# Fitting a nanobody to the helices of a bacterial toxin

How does a binder cover a surface that mixes oily and charged groups? Burying nonpolar atoms is favorable, but a polar group stripped of water needs a new partner. This site poses both problems, with leucine, alanine and threonine lying near glutamate, aspartate and arginine.

The target is a death-on-curing family toxin of a type II toxin-antitoxin system from Weissella cibaria, possibly just one domain of it. The binder is a nanobody, numbered sequentially rather than by an antibody scheme. All structures and binding outcomes here are computed, not measured.

Target: MSQVKYLTAAEVLHLNETAIATLGGGNAGVQSPRAFDVVITQPQQIVFGQEMYPTIWLKAAYMMQQIVKTPVFVDGSKRTAMLVVQTFLTANGYDPRQIFLKMYRRLRLK

Starting nanobody: QVQLVETGGGLVQPGGSLRLSCTASGFTFSSPFLTWYRQAPGKQRELVAVIISIINQINYTDSVRGRFTISRDNTKNMVYLQMNSLKPEDTAVYYCNVNYTDSWGQGTQVTVSS

In silico complex, binder last:
């Protein structure tokens, strides 16, 4: 059983910076420090001895939803969420191309 | 926007080596994902190797781990795949990709046969 590799706060912030650079406009940075901390920590949460998000897919879906639906970042939320999920899935040995399309449709990220 | 050209394929015997090259326009050394995929006849295109730039991590599919090495040269805007200890199962058209886009080159054929 392989351990899940989680993204650090610094890595996620750098992904927001990358998202802004590729959009050609907007301001990088955290809008809500509390929401940002939740994105980083909640996928790993264990309550009463059980993981709150027990699969890679639930962890990725949570992060995408939180980043898009909560003002975590000043700008670039949808692009940042995409990069975060792509990086997380890739870091854990998954090909995000096919799976990202399914997640995007399910989460209605327009 | 991104134009990809793969080179370096060929016919090689089992146990041999090849080095694939990818030239791309429109991407930079700061691109988040630099990848190689392959597609064998009758199969879906599969991810083989990836450089995740922001976290400085490289991953491989299990079947090539220890035999293939992905690398990049930012000064030449090149991505490479060094393939050692080649097996007939590695026979495929190999494609590079940047940032998981839908932009694909024509690929380069690798054939491993005695």
């Amino acid at each position: 059983m392989s351990q899940v590799k989680y993204l650090t706060a610094a890595e996620v912030l750098h992904l927001n910076e990358t998202a802004i650079a590729t959009l050609g406009g907007g301001n990088a940075g955290v809008q809500s420090p509390r929401a940002f901390d939740v994105v980083i920590t909640q996928p790993q949460q264990i309550v009463f001895g059980q993981e709150m998000y027990p699969t890679i897919w639930l962890k990725a879906a949570y992060m995408m939803q939180q980043i898009v639906k909560t003002p975590v970042f000043v700008d670039g939320s949808k692009r940042t969420a995409m990069l975060v999920v792509q990086t997380f899935l890739t870091a854990n040995g998954y090909d995000p191309r096919q799976i990202f399309l399914k997640m995007y449709r399910r989460l209605r990220l327009k | 926007q991104v134009q990809l050209v793969e080179t370096g394929g060929g016919l090689v015997q089992p146990g041999g080596s090849l080095r694939l090259s990818c030239t791309a326009s429109g991407f930079t050394f700061s691109s988040p994902f630099l990848t190689w995929y392959r597609q064998a006849p009758g199969k879906q295109r599969e991810l083989v190797a990836v450089i995740i730039s922001i976290i400085n991590q490289i991953n491989y599919t299990d079947s090539v781990r220890g035999r293939f090495t992905i690398s990049r040269d930012n000064t030449k805007n090149m991505v490479y795949l060094q393939m050692n200890s080649l097996k007939p199962e590695d026979t495929a058209v190999y494609y590079c990709n940047v940032n998981y886009t839908d932009s694909w080159g024509q690929g380069t054929q690798v054939t491993v046969s005695s």

Initially, the binder's CDR1 loop touches the target's Gln86 and Thr87, while CDR2 reaches Glu11, His14, Leu15, Thr90 and Ala91. CDR3 and the framework gather around the target's Asp95, Pro96 and Arg97. Each trial changes the best design so far, and only improvements carry forward.

## CDR3 and its neighbors

If V50S+Y100Q were the only difference from the starting design, would binding stay the same?

Prediction: No, it would decrease sharply. The binder's Val50 originally rests on the target's Thr90. Its Tyr100 lies against the target's Gln86, Pro96 and Arg97, hydrogen bonding to Thr90 and, through its backbone, Arg97. The variant has no reliable pose. Lost nonpolar surface may be responsible, but neither change is isolated.

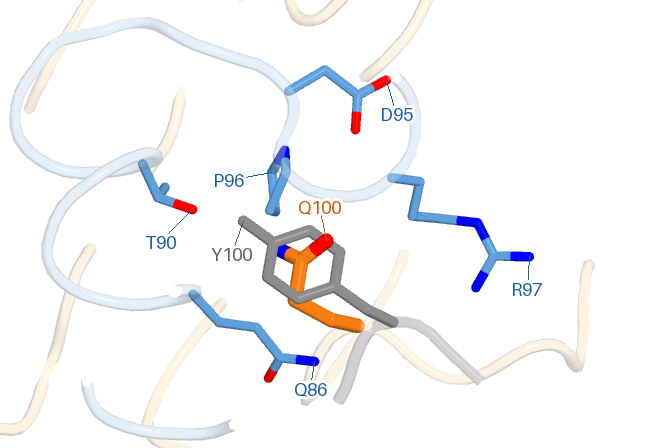
Y100Q near the target's Gln86, Thr90, Pro96 and Arg97, with the old side chain gray, the new one orange and target residues blue. Here and below, any dashes link polar atoms that lie close in one sampled model; the description keeps to bonds found in a majority of the models.

How does binding shift, if at all, with I54V+Y100A?

Prediction: It shifts upward, and both changes are kept. The binder's Val54 preserves isoleucine's contacts with the target's His14 and Leu15. Ala100 still touches the target's Pro96 and Arg97 but gives up tyrosine's other interactions, and neighboring Thr101 loses its backbone hydrogen bond to Arg97. Meanwhile, the binder's Phe33 gains the target's Thr90 and Pro96. Less bulk may let that ring settle closer, though the changes share the credit.

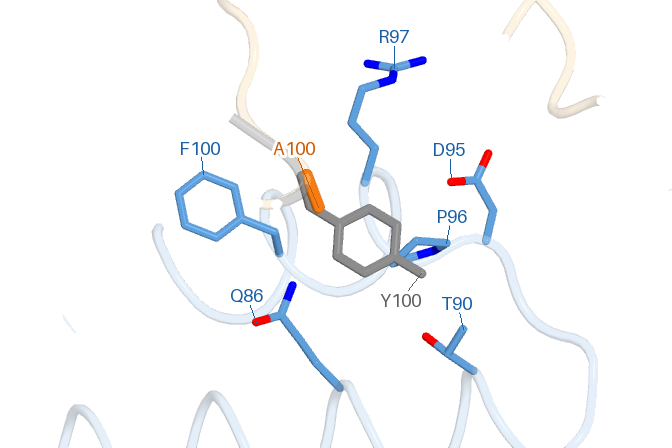
Y100A beside the target's Gln86, Thr90, Pro96 and Arg97.

Does A100S leave affinity intact?

Prediction: No, affinity drops steeply. The binder's Ala100 presents a methyl group to the target's Pro96 and Arg97, and with serine the docking becomes uncertain. A hydroxyl so close to the backbone may be shielded from water without finding a partner.

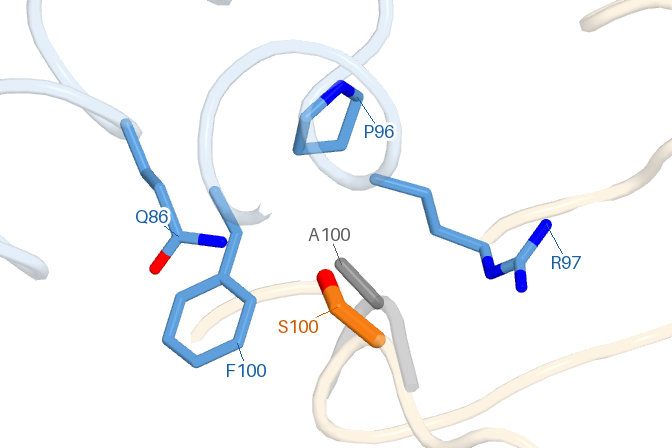
A100S beside the target's Pro96 and Arg97.

## CDR1 and CDR2 against the helices

Where does F33T land relative to the best design so far?

Prediction: Far below it. The binder's Phe33 spans the target's Gln86, Thr87, Thr90 and Pro96, whereas threonine makes no lasting contact. Neighboring Pro32 also loses the target's Leu83, and a hydrogen bond gained between the binder's Asn59 and the target's Ala91 backbone does not compensate. Threonine seems too small to replace the ring.

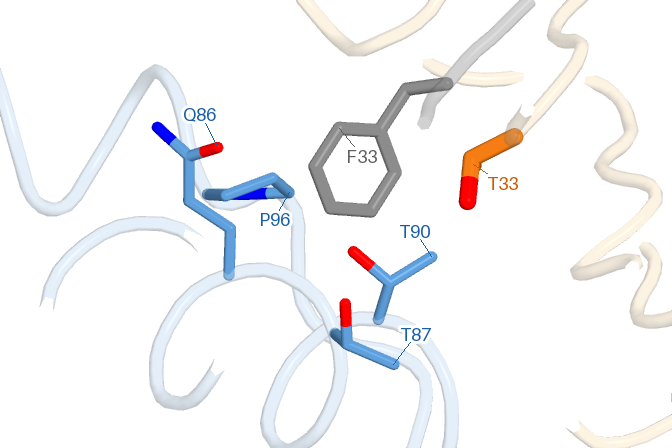
F33T facing the target's Gln86, Thr87, Thr90 and Pro96.

With I55R as the only change, would binding stay the same?

Prediction: No, it would increase, so Arg55 carries forward. The binder's Ile55 touches the target's Glu11 and Thr87. Arginine gives up Thr87 but still lies against Glu11 and adds a salt bridge to it. The gain probably comes from offering that acid an opposite charge while keeping a hydrocarbon stem for packing.

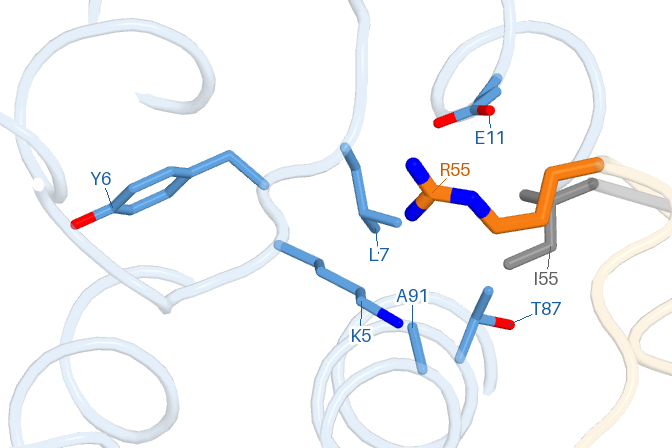
I55R near the target's Leu7, Glu11, Thr87 and Ala91.

Which way does binding move, if at all, with I52Y?

Prediction: It moves a long way down. The binder's Ile52 sits against the target's Thr90 and Ala91, and tyrosine leaves no dependable model of the complex. Such short target side chains hold isoleucine close to the helix, where a long, rigid ring may not fit.

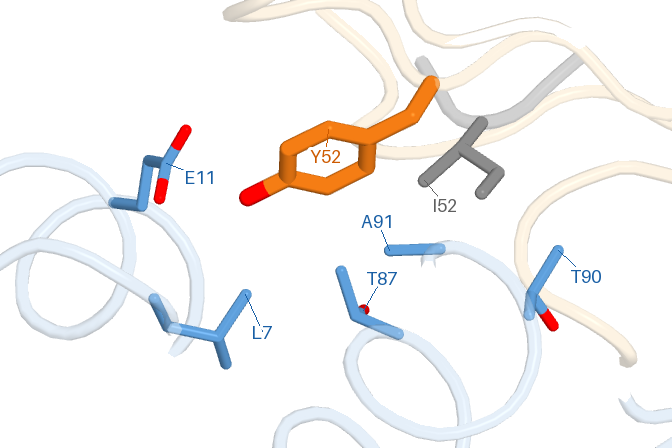
I52Y beside the target's Thr87, Thr90 and Ala91.

Is affinity preserved with T35R?

Prediction: No, it falls heavily. The binder's Thr35 only grazes the target's Pro96, so lost contact explains little, yet the arginine variant finds no convincing pose. A long, charged side chain may simply lack room here.

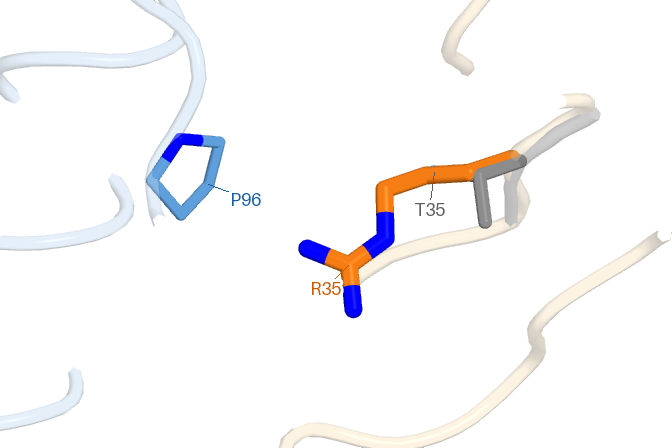
T35R next to the target's Pro96.

Where does R55Y stand against the best design so far?

Prediction: Far below it. Tyrosine cannot reproduce the salt bridge from the binder's Arg55 to the target's Glu11, and the pose becomes unreliable. Since uncharged isoleucine works here in the starting design, the ring's shape probably matters along with the missing charge.

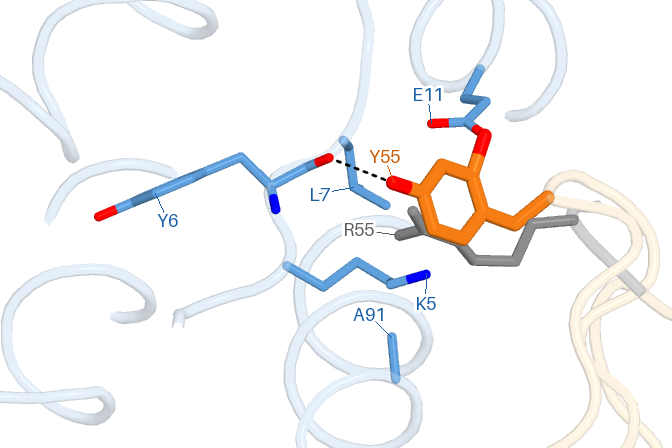
R55Y near the target's Tyr6, Leu7 and Glu11.

If I52H+D102Q were the only difference, would binding hold steady?

Prediction: No, it would decrease greatly. Histidine puts a polar ring where the binder's Ile52 meets the target's Thr90 and Ala91. Glutamine removes the charge behind the binder's Asp102 salt bridge to the target's Arg97. No trustworthy pose emerges, and either change could be responsible.

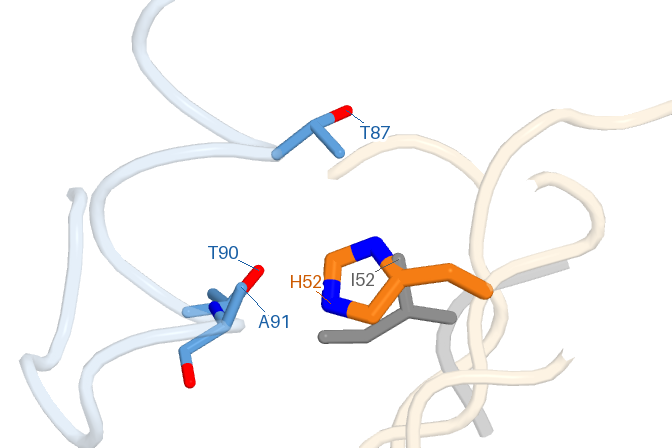
I52H beside the target's Thr87, Thr90 and Ala91.

How does binding respond to I52R?

Prediction: It shifts steeply downward. The binder's compact Ile52 gives way to a long cation, and the model cannot place the variant with confidence. The target's Thr90 and Ala91 offer no countercharge, so arginine likely suits this spot in neither shape nor chemistry.

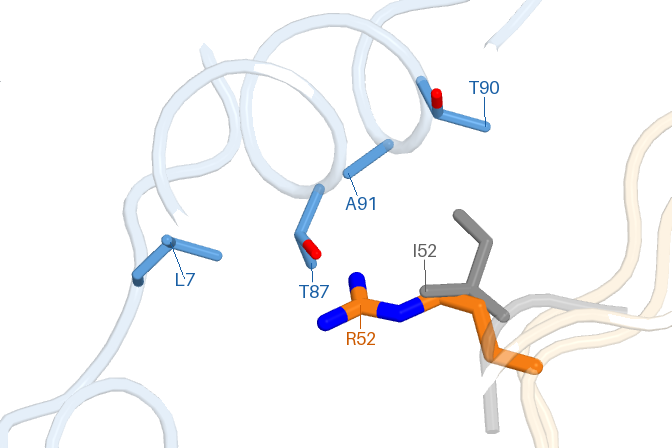
I52R, laid onto the earlier design's pose, near the target's Thr87, Thr90 and Ala91.

## The flanks of the interface

Does V54N+A100Y leave affinity intact?

Prediction: No, affinity drops sharply, and the binding mode is uncertain. The binder's Val54 by now touches the target's Glu11, His14 and Leu15, while Ala100 meets the target's Pro96 and Arg97. The starting design accommodates Tyr100, so suspicion falls on polar asparagine beside the target's leucine, but this pair cannot settle the matter.

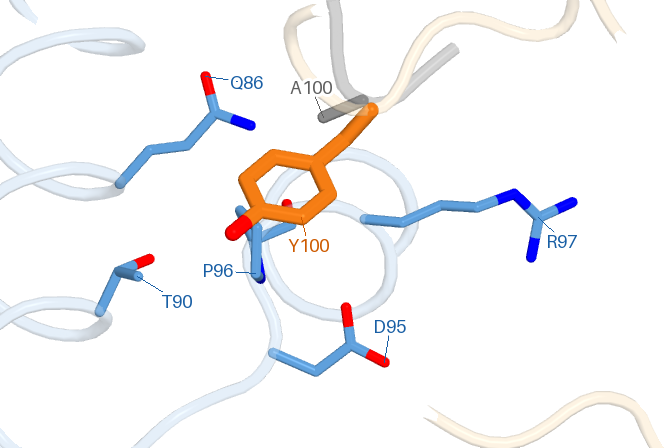
A100Y, laid onto the earlier design's pose, near the target's Gln86, Thr90, Pro96 and Arg97.

Where does P32L land relative to the best design so far?

Prediction: Above it, and the change is kept. The binder's Pro32 touches only the target's Leu83, while leucine also reaches Leu15 and Thr18, plausibly burying more of this nonpolar patch. Elsewhere, the binder's Arg55 gains the target's Leu7 and Ala91, and Thr101 recovers its backbone hydrogen bond to the target's Arg97.

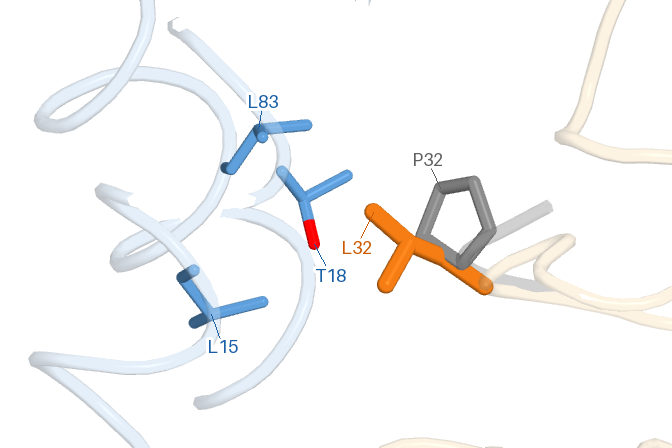
P32L facing the target's Leu15, Thr18 and Leu83.

## CDR2 and the target's loops

Would binding stay the same with R55D alone?

Prediction: No, it would decrease greatly. Besides its salt bridge to the target's Glu11, the binder's Arg55 now touches Leu7 and Ala91 and hydrogen bonds to the Tyr6 backbone. Aspartate yields no credible pose, probably because it is too short for these contacts and repels the glutamate.

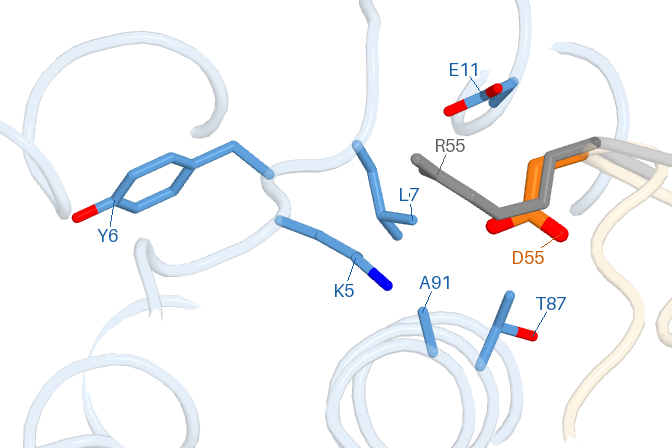
R55D, laid onto the earlier design's pose, near the target's Tyr6, Leu7, Glu11 and Ala91.

How does binding shift, if at all, with R55V+D102N?

Prediction: It shifts downward. Of arginine's interactions, the binder's Val55 retains only nonionic contact with the target's Glu11. Asn102 holds the target's Arg97 by a hydrogen bond in place of a salt bridge. The binder's Gln57 picks up the target's Lys5, but its Leu32 loses the target's Leu15. Weaker charge pairing likely contributes, though the cost cannot be divided between the changes.

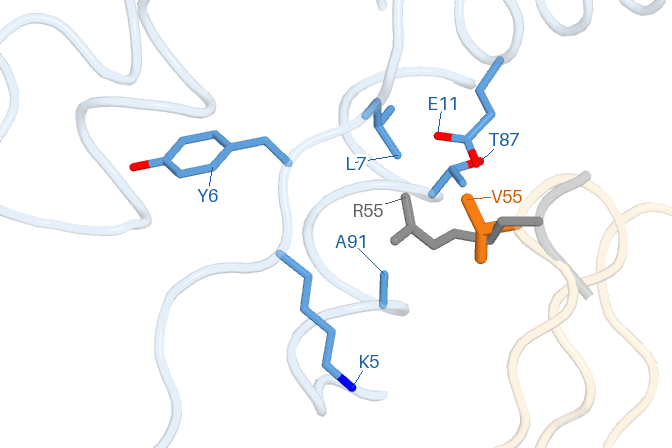
R55V near the target's Lys5, Leu7, Glu11 and Ala91.

Does affinity hold with N59V?

Prediction: No, it drops. The binder's Asn59 hydrogen bonds to the target's Thr90 backbone, whereas valine merely brushes Thr90, Ala91 and Gly93. The binder's Ala100 gains a backbone hydrogen bond to the target's Arg97, but not enough to compensate. The exposed backbone around Thr90 seems to prefer a polar partner.

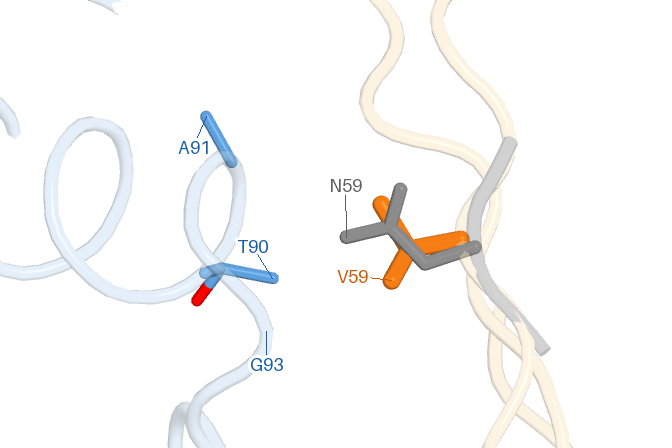
N59V beside the target's Thr90, Ala91 and Gly93.

Where does R55W+T101V rank against the best design so far?

Prediction: Far below it, with no reliable pose. Tryptophan replaces the binder's Arg55 with a bulky ring that cannot form a salt bridge to the target's Glu11. The binder's Thr101 binds the target's Arg97 through its backbone, which valine could also do. Tyrosine's earlier result points toward position 55, without clearing Val101.

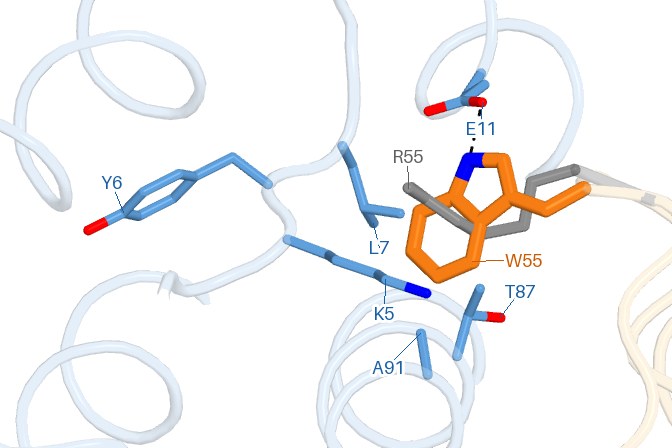
R55W near the target's Tyr6, Leu7, Glu11 and Ala91.

If I52L were the only difference, would binding stay the same?

Prediction: No, it would decrease sharply. The binder's Leu52 still touches the target's Thr90 and Ala91, and Ala100 gains a backbone hydrogen bond to the target's Arg97. However, the binder's Arg55 loses the target's Leu7 and Ala91. Moving the side chain's branch point may disturb CDR2, though the contacts hardly explain so large a loss.

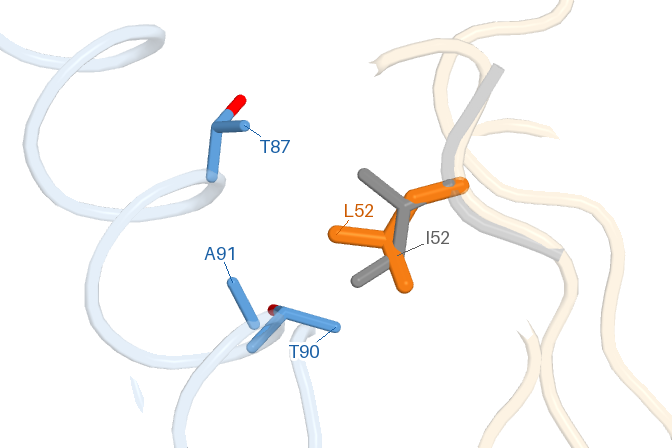
I52L beside the target's Thr87, Thr90 and Ala91.

## What this target wants

The best design overall carries P32L+I54V+I55R+Y100A. It has a confidently modelled interface and is predicted to bind far better than the starting nanobody.

Final nanobody: QVQLVETGGGLVQPGGSLRLSCTASGFTFSSLFLTWYRQAPGKQRELVAVIISVRNQINYTDSVRGRFTISRDNTKNMVYLQMNSLKPEDTAVYYCNVNATDSWGQGTQVTVSS

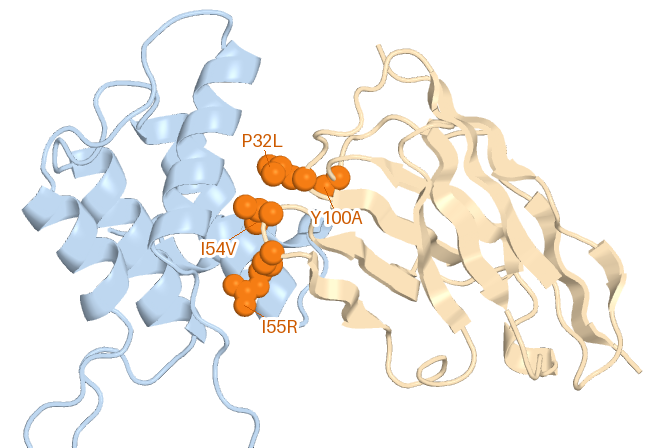
The whole final complex, with the target pale blue, the binder pale orange and side chains that differ from the start as orange spheres.

The predictions favor a closely fitted nonpolar center. On the binder, that means a phenylalanine ring at 33 over the target's Gln86, Thr87, Thr90 and Pro96, isoleucine specifically at 52 against Thr90 and Ala91, and leucine at 32 reaching Leu15, Thr18 and Leu83. Small nonpolar residues at 50, 54 and 100 complete the fit, though only position 100 is tested alone.

Around that center, they favor matched polar partners: the binder's Arg55 for the target's Glu11, and its Asn59 for the target's Thr90 backbone. The final model also pairs the binder's Asp102 with the target's Arg97, and its framework Tyr37 with the target's Asp95, but no trial isolates either.

They disfavor shrinking the binder's Phe33 to threonine, reshaping Ile52, putting arginine at 35, adding a hydroxyl to Ala100, stripping the amide from Asn59, or placing an acid or aromatic ring at 55.